Designing a nanobody against a bacterial PadR-domain protein

A proline in an exposed loop, just beyond a short strand, lay at the center of the site considered here. The target was a bacterial transcription regulator PadR N-terminal domain-containing protein, and the binder was a 115-residue nanobody.

Target sequence: MKKPAAPLTPAVFHILLALADGPLHGYAIMQAVEESAGPTPPMGPGTIYGSLQRMEEAGLVKELPAPGDDRRRTFALQPAGRRALAGEAERLARLTALVRSKRLVPDEA

Starting nanobody: EVQLVESGGGLVQAGESLRLSCAASGSLGNILGMGWYRQPPGKQREGVAAIYFDDKTNYAESVKGRFAISKANAKNTVYLQMNSLRPEDTAVYYCKVVDDRGSYWGQGTQVTVSS

In silico complex, binder last:
């Protein structure tokens, strides 16, 4: 509990999660984000690519060589992106543990 | 400094093959991906093929089944085998290497396919 990371936006978190296992092109990123984030709130192509642009500017991801048009643009995690994902995972685990500690308080005798 | 040296271009007849090489040297980080682009006469540069650190490959639809990208990690080298060449494959071919520090382009090699 001593090193809380700043929260990631839902788009940034789910994009980092999608890229954790290797490079993906934009359509595959959108599919993975839909699977992990669920339908609410929906994240369209503009939100995903806007987030990818800002994430690359921040050094979290890197655009890789790719054939074809913008829908085939391919991205991979950078070390800073992997660290940001790990920091968010730690924050979520800490918050989950805190919530569970309150639910595990015994009933008043 | 990172330098990319392409080789293997030239003039061939339609239906023939060429193999391009691109050797990367200098202060490279961990290579994330390598690829080939081409610029046909009077047109914009377009992506042709890419290979990534996990060996996954991607190809432009116009070259699928005819071109094959490969790499030799020990030599920081990427190759493009171009089979069944067509006049529309005529272009300057550029290699691109992306590592964890930056993106680097080669100077280009001319490929001309005559009918």
């Amino acid at each position: 509990m001593k090193k809380p990371a700043a929260p990631l936006t839902p788009a940034v978190f789910h994009i980092l999660l999608a890229l954790a296992d290797g490079p993906l092109h934009g359509y595959a990123i959108m599919q993975a984000v839909e699977e992990s984030a669920g339908p609410t709130p929906p994240m369209g192509p503009g939100t995903i690519y806007g987030s990818l642009q800002r994430m690359e500017e921040a050094g979290l991801v890197k655009e890789l060589p790719a054939p074809g048009d913008d829908r085939r643009r391919t991205f991979a995690l950078q070390p800073a992106g992997r660290r940001a994902l790990a920091g968010e995972a730690e924050r979520l685990a800490r918050l989950t543990a805190l919530v569970r500690s309150k639910r595990l308080v015994p009933d008043e005798a | 400094e990172v330098q990319l040296v392409e080789s293997g271009g030239g003039l061939v007849q339609a239906g023939e093959s060429l193999r391009l090489s691109c050797a990367a040297s200098g202060s490279l980080g961990n290579i994330l991906g390598m690829g080939w682009y081409r610029q046909p006469p009077g047109k914009q540069r377009e992506g042709v093929a890419a290979i990534y650190f996990d060996d996954k490959t991607n190809y432009a639809e116009s070259v699928k089944g005819r071109f094959a990208i490969s790499k030799a990690n020990a030599k920081n080298t990427v190759y493009l085998q171009m089979n069944s060449l067509r006049p529309e494959d005529t272009a300057v071919y550029y290699c691109k290497v992306v590592d964890d520090r930056g993106s680097y382009w080669g100077q280009g090699t001319q490929v001309t396919v005559s009918s």

Residues were numbered sequentially along each chain, without an antibody numbering scheme. All structures and binding effects were computed rather than measured, so any of them may be mistaken.

That proline, target Pro65, was surrounded by nanobody Tyr37, Ala50, Lys96 and Val98. Nanobody Leu32 and Val98 covered target Lys62 and Leu64, while nanobody Tyr52 and Phe53 reached Pro23 on a second target loop. Each variant was made from the best design so far, called the current lead.

1. The Lys56Thr variant, set against the starting design, was predicted to be a far weaker binder. Lys56 in CDR2 had only grazed target Pro23, yet with threonine the nanobody could not be placed reliably. So slight a contact did not explain so large a loss, and lysine stayed.

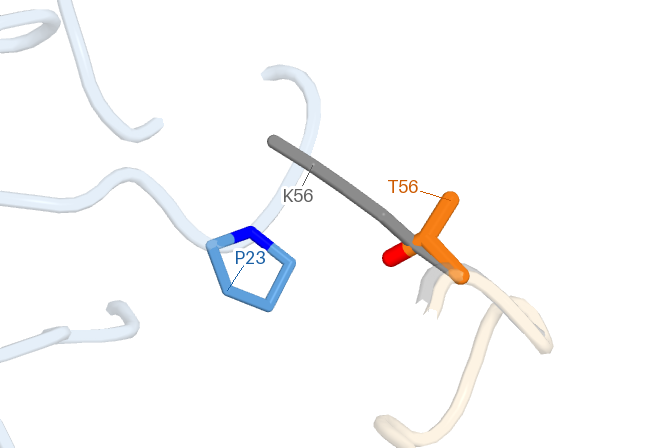
Lys56Thr overlaid on the earlier pose near target Pro23, with the old side chain gray, the new one orange and target residues blue. The close-ups each come from a single predicted structure, whose polar contacts are dashed; the text counts only contacts that most of the models share.

2. Consider Asp54Asn, which improved predicted binding. The CDR2 aspartate had brushed target Pro23, and the asparagine lay lightly against target Asp21 and Gly22 as well. Removing a negative charge near Asp21 may have eased repulsion while preserving the side chain's shape. This variant became the current lead.

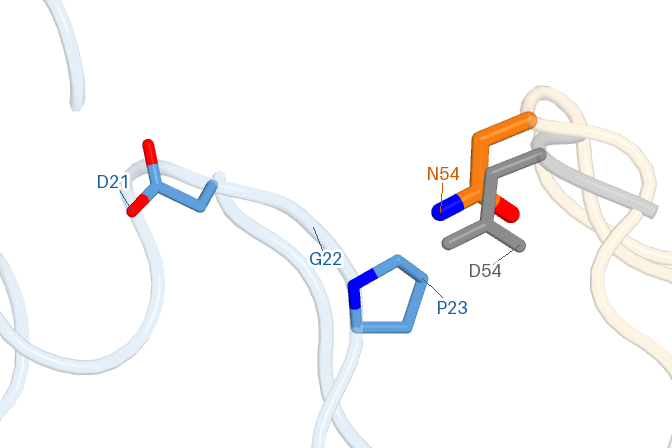
Asp54Asn beside target Asp21, Gly22 and Pro23.

3. For Met34Tyr + Lys56Arg + Asp99Tyr, the prediction was unfavorable. Binder positions 34 and 99 remained in marginal contact with target Pro65 and Lys62, respectively, and Arg56 just reached target Pro23, where the lysine had held no steady contact. The unchanged binder Lys96 lost its packing against Pro65. The bulkier residues may have disturbed the surface around that proline, but none could be blamed individually, and none was kept.

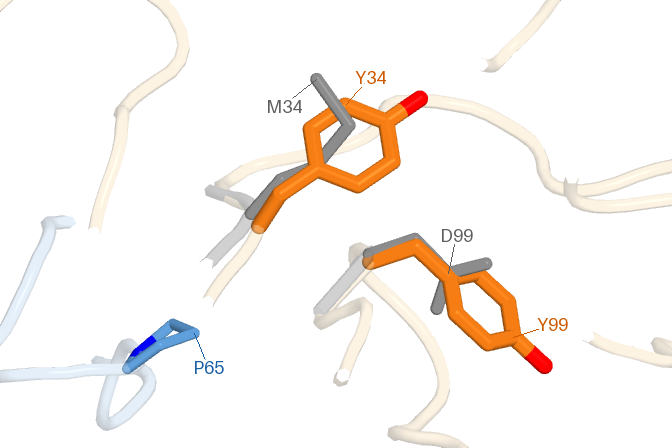
Asp99Tyr and Met34Tyr with target Pro65.

4. The Asn58Asp variant, compared with the current lead, was modelled as a roughly equivalent binder. This CDR2 position still rested on target Pro67 and gained a salt bridge to target Arg72. Exposed ion pairs often barely repay the cost of shedding water, which could account for the result. The current lead was retained.

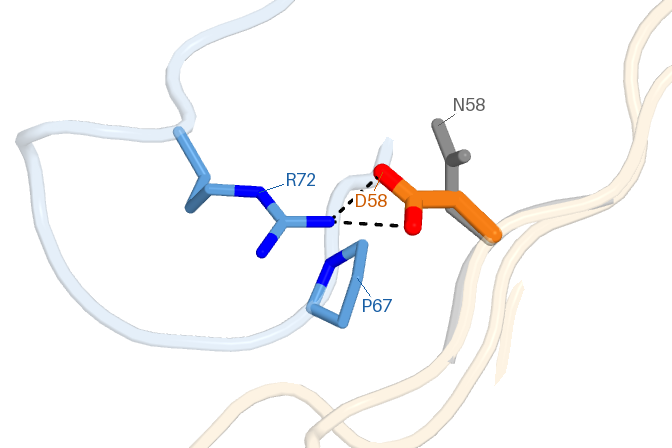
Asn58Asp with target Pro67 and Arg72.

5. Take Leu32Asn + Gly102Lys, which greatly worsened predicted binding. Leu32 in CDR1 had lain against target Lys62 and Leu64, and Gly102 in CDR3 had skimmed Lys62; afterward, no dependable complex emerged. Either the loss of nonpolar surface or a new positive charge near the target lysine could have been responsible. Both mutations were discarded.

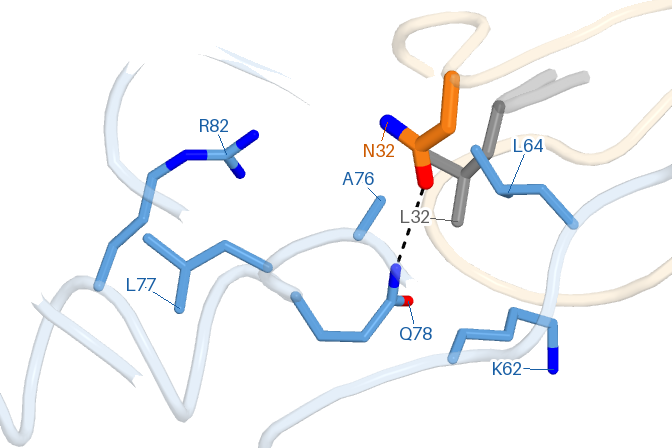
Leu32Asn with target Lys62, Leu64, Ala76, Leu77, Gln78 and Arg82.

6. The computed effect of Phe53Trp + Tyr59Ile + Gly102Val was unfavorable. Tryptophan extended the phenylalanine's packing from target Pro23 to Gly22, and binder Arg101 gained a backbone hydrogen bond to target Lys62. Binder positions 59 and 102 stayed at the fringes of target Pro67 and Lys62. These contacts did not explain the decline, and the variant was set aside.

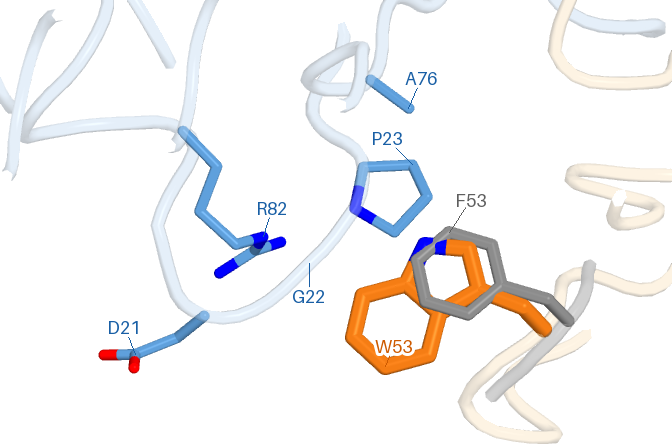
Phe53Trp with target Asp21, Gly22, Pro23, Ala76 and Arg82.

7. The Phe53Ala variant was expected to bind more weakly than the current lead. The CDR2 phenylalanine had packed against target Pro23, whereas alanine made no lasting contact. Aromatic faces pair well with proline rings, and this single mutation suggested that the pairing was useful here. Phenylalanine was retained.

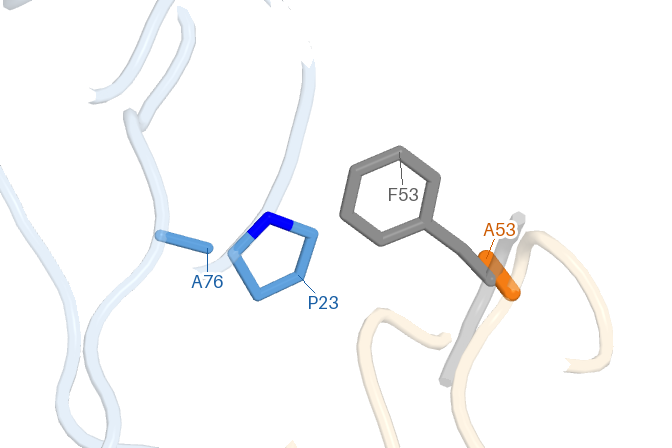
Phe53Ala with target Pro23 and Ala76.

8. Consider Gly33Leu + Tyr59Ser, which sharply reduced modelled binding. Binder Gly33 had lightly touched target Leu64 and Pro65, as binder Tyr59 had target Pro67, but the variant had no well-defined position on the target. A leucine may not have fitted where glycine lay beside the loop, although losing the tyrosine ring could also have mattered. Neither mutation was carried forward.

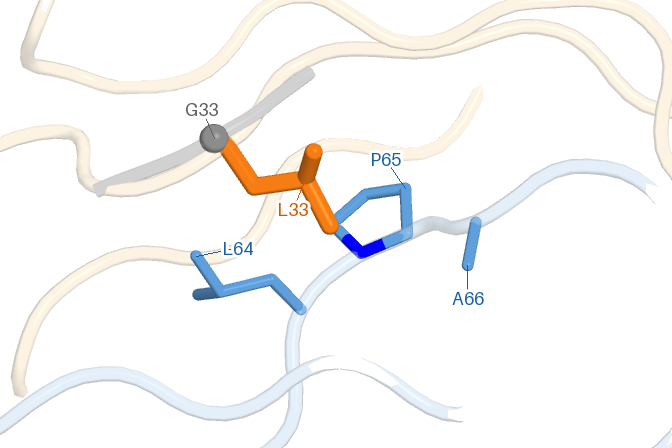
Gly33Leu overlaid on the earlier pose, with target Leu64, Pro65 and Ala66.

9. For Leu32Lys + Tyr59Lys + Gly102Ser, the predicted effect was adverse. Binder Lys32 kept the packing on target Leu64 and hydrogen-bonded to the backbone of target Leu77, but no longer lay against target Lys62, perhaps because like charges repel. Binder positions 59 and 102 kept their glancing contacts with target Pro67 and Lys62. The new hydrogen bond apparently did not offset the combined costs, and the current lead stood.

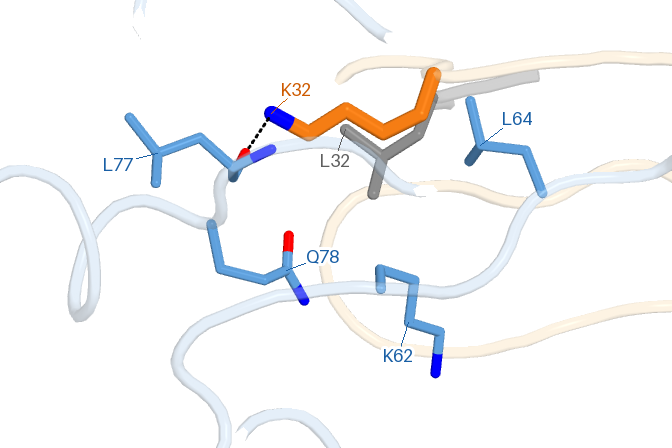
Leu32Lys with target Lys62, Leu64, Leu77 and Gln78.

10. The Phe53Tyr + Asn58Asp variant, set against the current lead, was predicted to be a stronger binder. Tyr53 preserved the aromatic contact with target Pro23, while Asp58 stayed on target Pro67 and again paired with target Arg72. Because Asn58Asp alone had made little difference in the same background, the gain probably came from the tyrosine, alone or together with the aspartate. No new contact explained what its hydroxyl contributed. Both mutations entered the current lead.

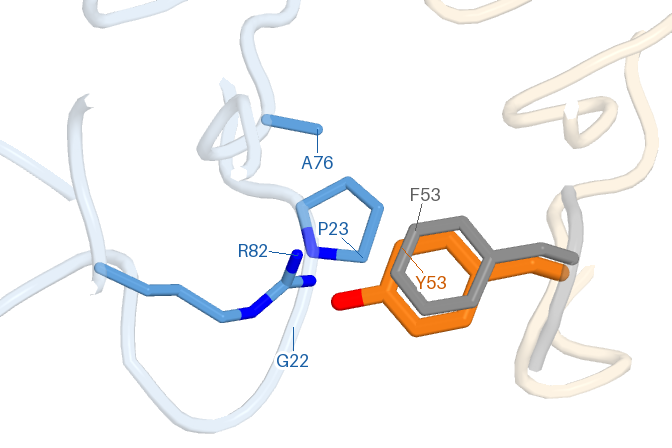
Phe53Tyr with target Gly22, Pro23, Ala76 and Arg82.

11. Take Val98Asn + Asp100Tyr, which severely weakened computed binding. In CDR3, Val98 had nestled against target Lys62, Leu64 and Pro65, and Asp100 had made a backbone hydrogen bond to target Gln78. No trustworthy arrangement remained. A polar amide probably suited that largely nonpolar patch poorly, though the bulky tyrosine might also have interfered. The pair was dropped.

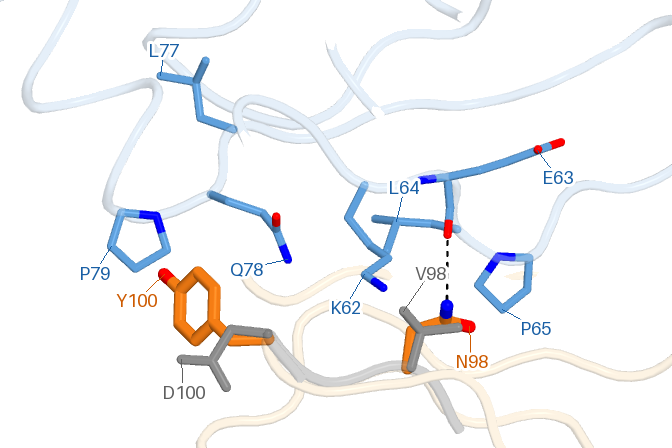
Val98Asn and Asp100Tyr with target Lys62 through Pro65 and Leu77 through Pro79.

12. The prediction for Leu32Phe + Asp58Trp was strongly unfavorable. Binder Leu32 had covered target Lys62 and Leu64, and binder Asp58 had engaged target Pro67 and Arg72. With larger rings at both positions, the nanobody's placement became uncertain. Crowding at either site was a plausible cause, and the current lead was unchanged.

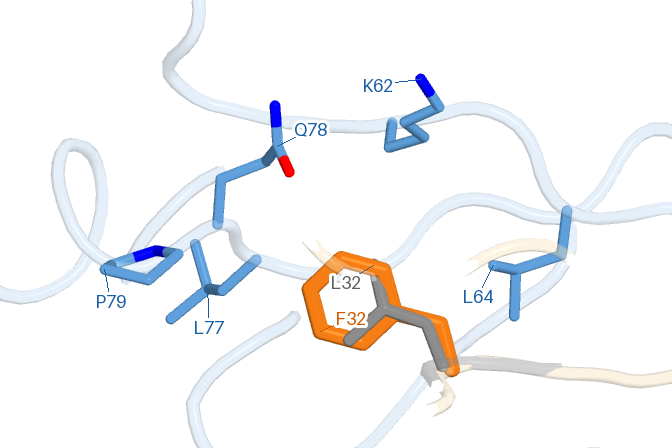
Leu32Phe with target Lys62, Leu64, Leu77, Gln78 and Pro79.

13. The Arg101Asn variant was expected to bind about as well as the current lead. Both residues made only a passing contact with target Lys62, suggesting that this CDR3 side chain and its charge contributed little. Arginine remained in place.

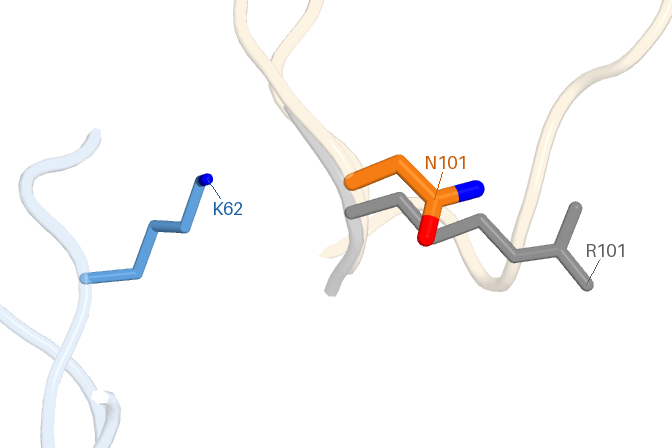
Arg101Asn beside target Lys62.

14. Consider Tyr52Val + Gly102Trp, which made predicted binding much worse. Tyr52 in CDR2 had spanned target Pro23, Leu64 and Thr74 and hydrogen-bonded to the backbone of target Pro65, whereas binder Gly102 had merely brushed target Lys62. The variant yielded no convincing complex. Valine lacks both the reach and the hydroxyl of tyrosine, a likely explanation, but the tryptophan's effect could not be separated. Neither was kept.

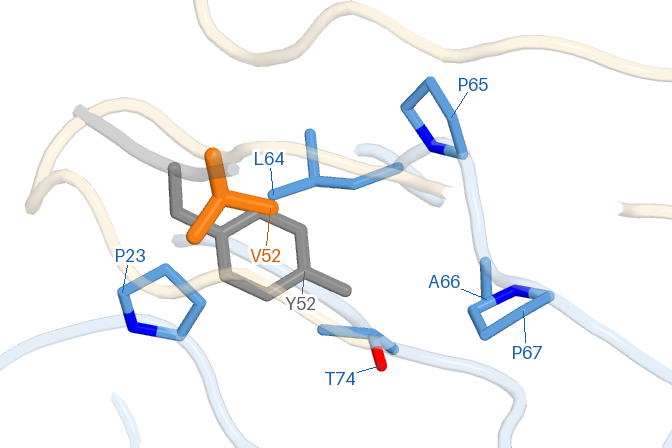
Tyr52Val with target Pro23, Leu64 through Pro67, and Thr74.

15. For Gly33Tyr + Gly35Met + Asn54Asp, the modelled effect was highly unfavorable. Both CDR1 glycines had sat close to target Pro65, with Gly33 also near target Leu64, and binder Asn54 had bordered target Asp21 through Pro23. The variant could not be positioned with confidence. Large side chains may have filled space needed by the target loop, while Asn54Asp reversed an earlier gain. All three were discarded.

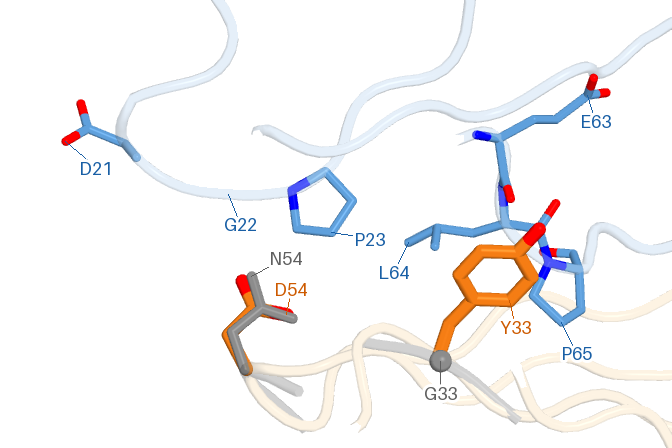
Gly33Tyr and Asn54Asp overlaid on the earlier pose, with target Asp21 through Pro23 and Glu63 through Pro65.

16. The Asn30Asp + Asp58Pro + Asp100Thr variant was computed to bind more strongly than the current lead. Binder position 30 had no steady target contact before or after. Binder Pro58 gave up the salt bridge to target Arg72 but still rested on target Pro67. Binder Thr100 kept the backbone hydrogen bond to target Gln78 and added packing against Pro79 in a target helix. That nonpolar contact may have helped, although no mutation was tested alone. This variant became the current lead.

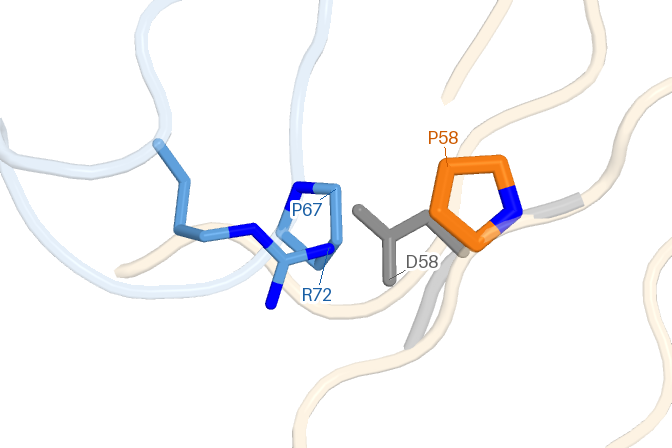
Asp58Pro with target Pro67 and Arg72.

17. Take Leu32Gly + Asp99Glu, which lowered predicted binding. Without a side chain, binder position 32 lost its packing on target Lys62 and scarcely reached target Leu64. Binder Glu99, like the aspartate, only grazed Lys62. The missing leucine was therefore the likelier cause, though unproven, and the pair was not adopted.

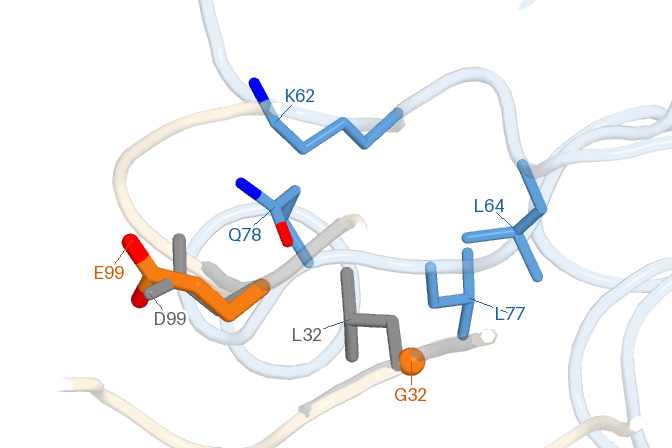
Leu32Gly and Asp99Glu with target Lys62, Leu64, Leu77 and Gln78.

18. The predicted effect of Gly35Asp was strongly unfavorable. Binder Gly35 had just touched target Pro65, and with aspartate no reliable binding geometry was found. There was probably little room for a side chain, and the proline ring offered no partner for a charge. Glycine was retained.

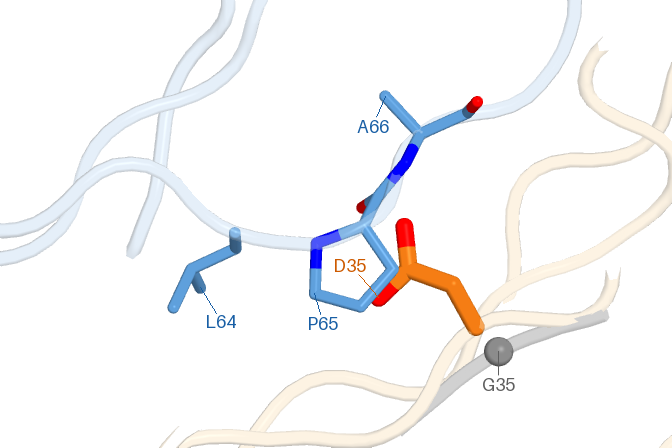
Gly35Asp overlaid on the earlier pose, with target Leu64, Pro65 and Ala66.

The best design overall was variant 16, which was predicted to bind far better than the starting nanobody and had a confidently modelled interface. Relative to the start, it carried Asn30Asp + Phe53Tyr + Asp54Asn + Asn58Pro + Asp100Thr.

Final nanobody: EVQLVESGGGLVQAGESLRLSCAASGSLGDILGMGWYRQPPGKQREGVAAIYYNDKTPYAESVKGRFAISKANAKNTVYLQMNSLRPEDTAVYYCKVVDTRGSYWGQGTQVTVSS

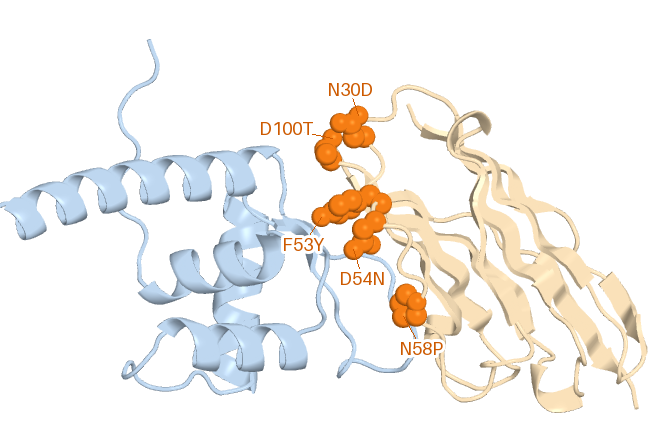
The final complex, with the target pale blue, the binder pale orange and side chains that differ from the start as orange spheres.

The predictions favored a close, largely nonpolar fit around target Leu64 and Pro65. Binder Leu32 and Val98 supplied aliphatic packing, and binder Tyr52 linked the two target loops while hydrogen-bonding to the backbone. Binder Tyr37, Ala50 and Lys96 also enclosed Pro65, with Tyr37 and Gly47 hydrogen-bonding to the backbone of target Ala66 and Gly68, respectively, although these binder positions were never varied.

Around that center, the predictions favored tyrosine at binder position 53 against target Pro23, and neutral asparagine at 54 near target Asp21. Binder Pro58 on target Pro67 and binder Thr100 on target Pro79 were favored as part of a group with Asp30, while a salt bridge to target Arg72 appeared dispensable. The changes to avoid, judged partly from combined mutations, were replacing binder Leu32, Tyr52 or Val98, removing the ring at 53, placing threonine at 56, and adding bulk or charge at Gly33 and Gly35, where the target loop seemed to need room.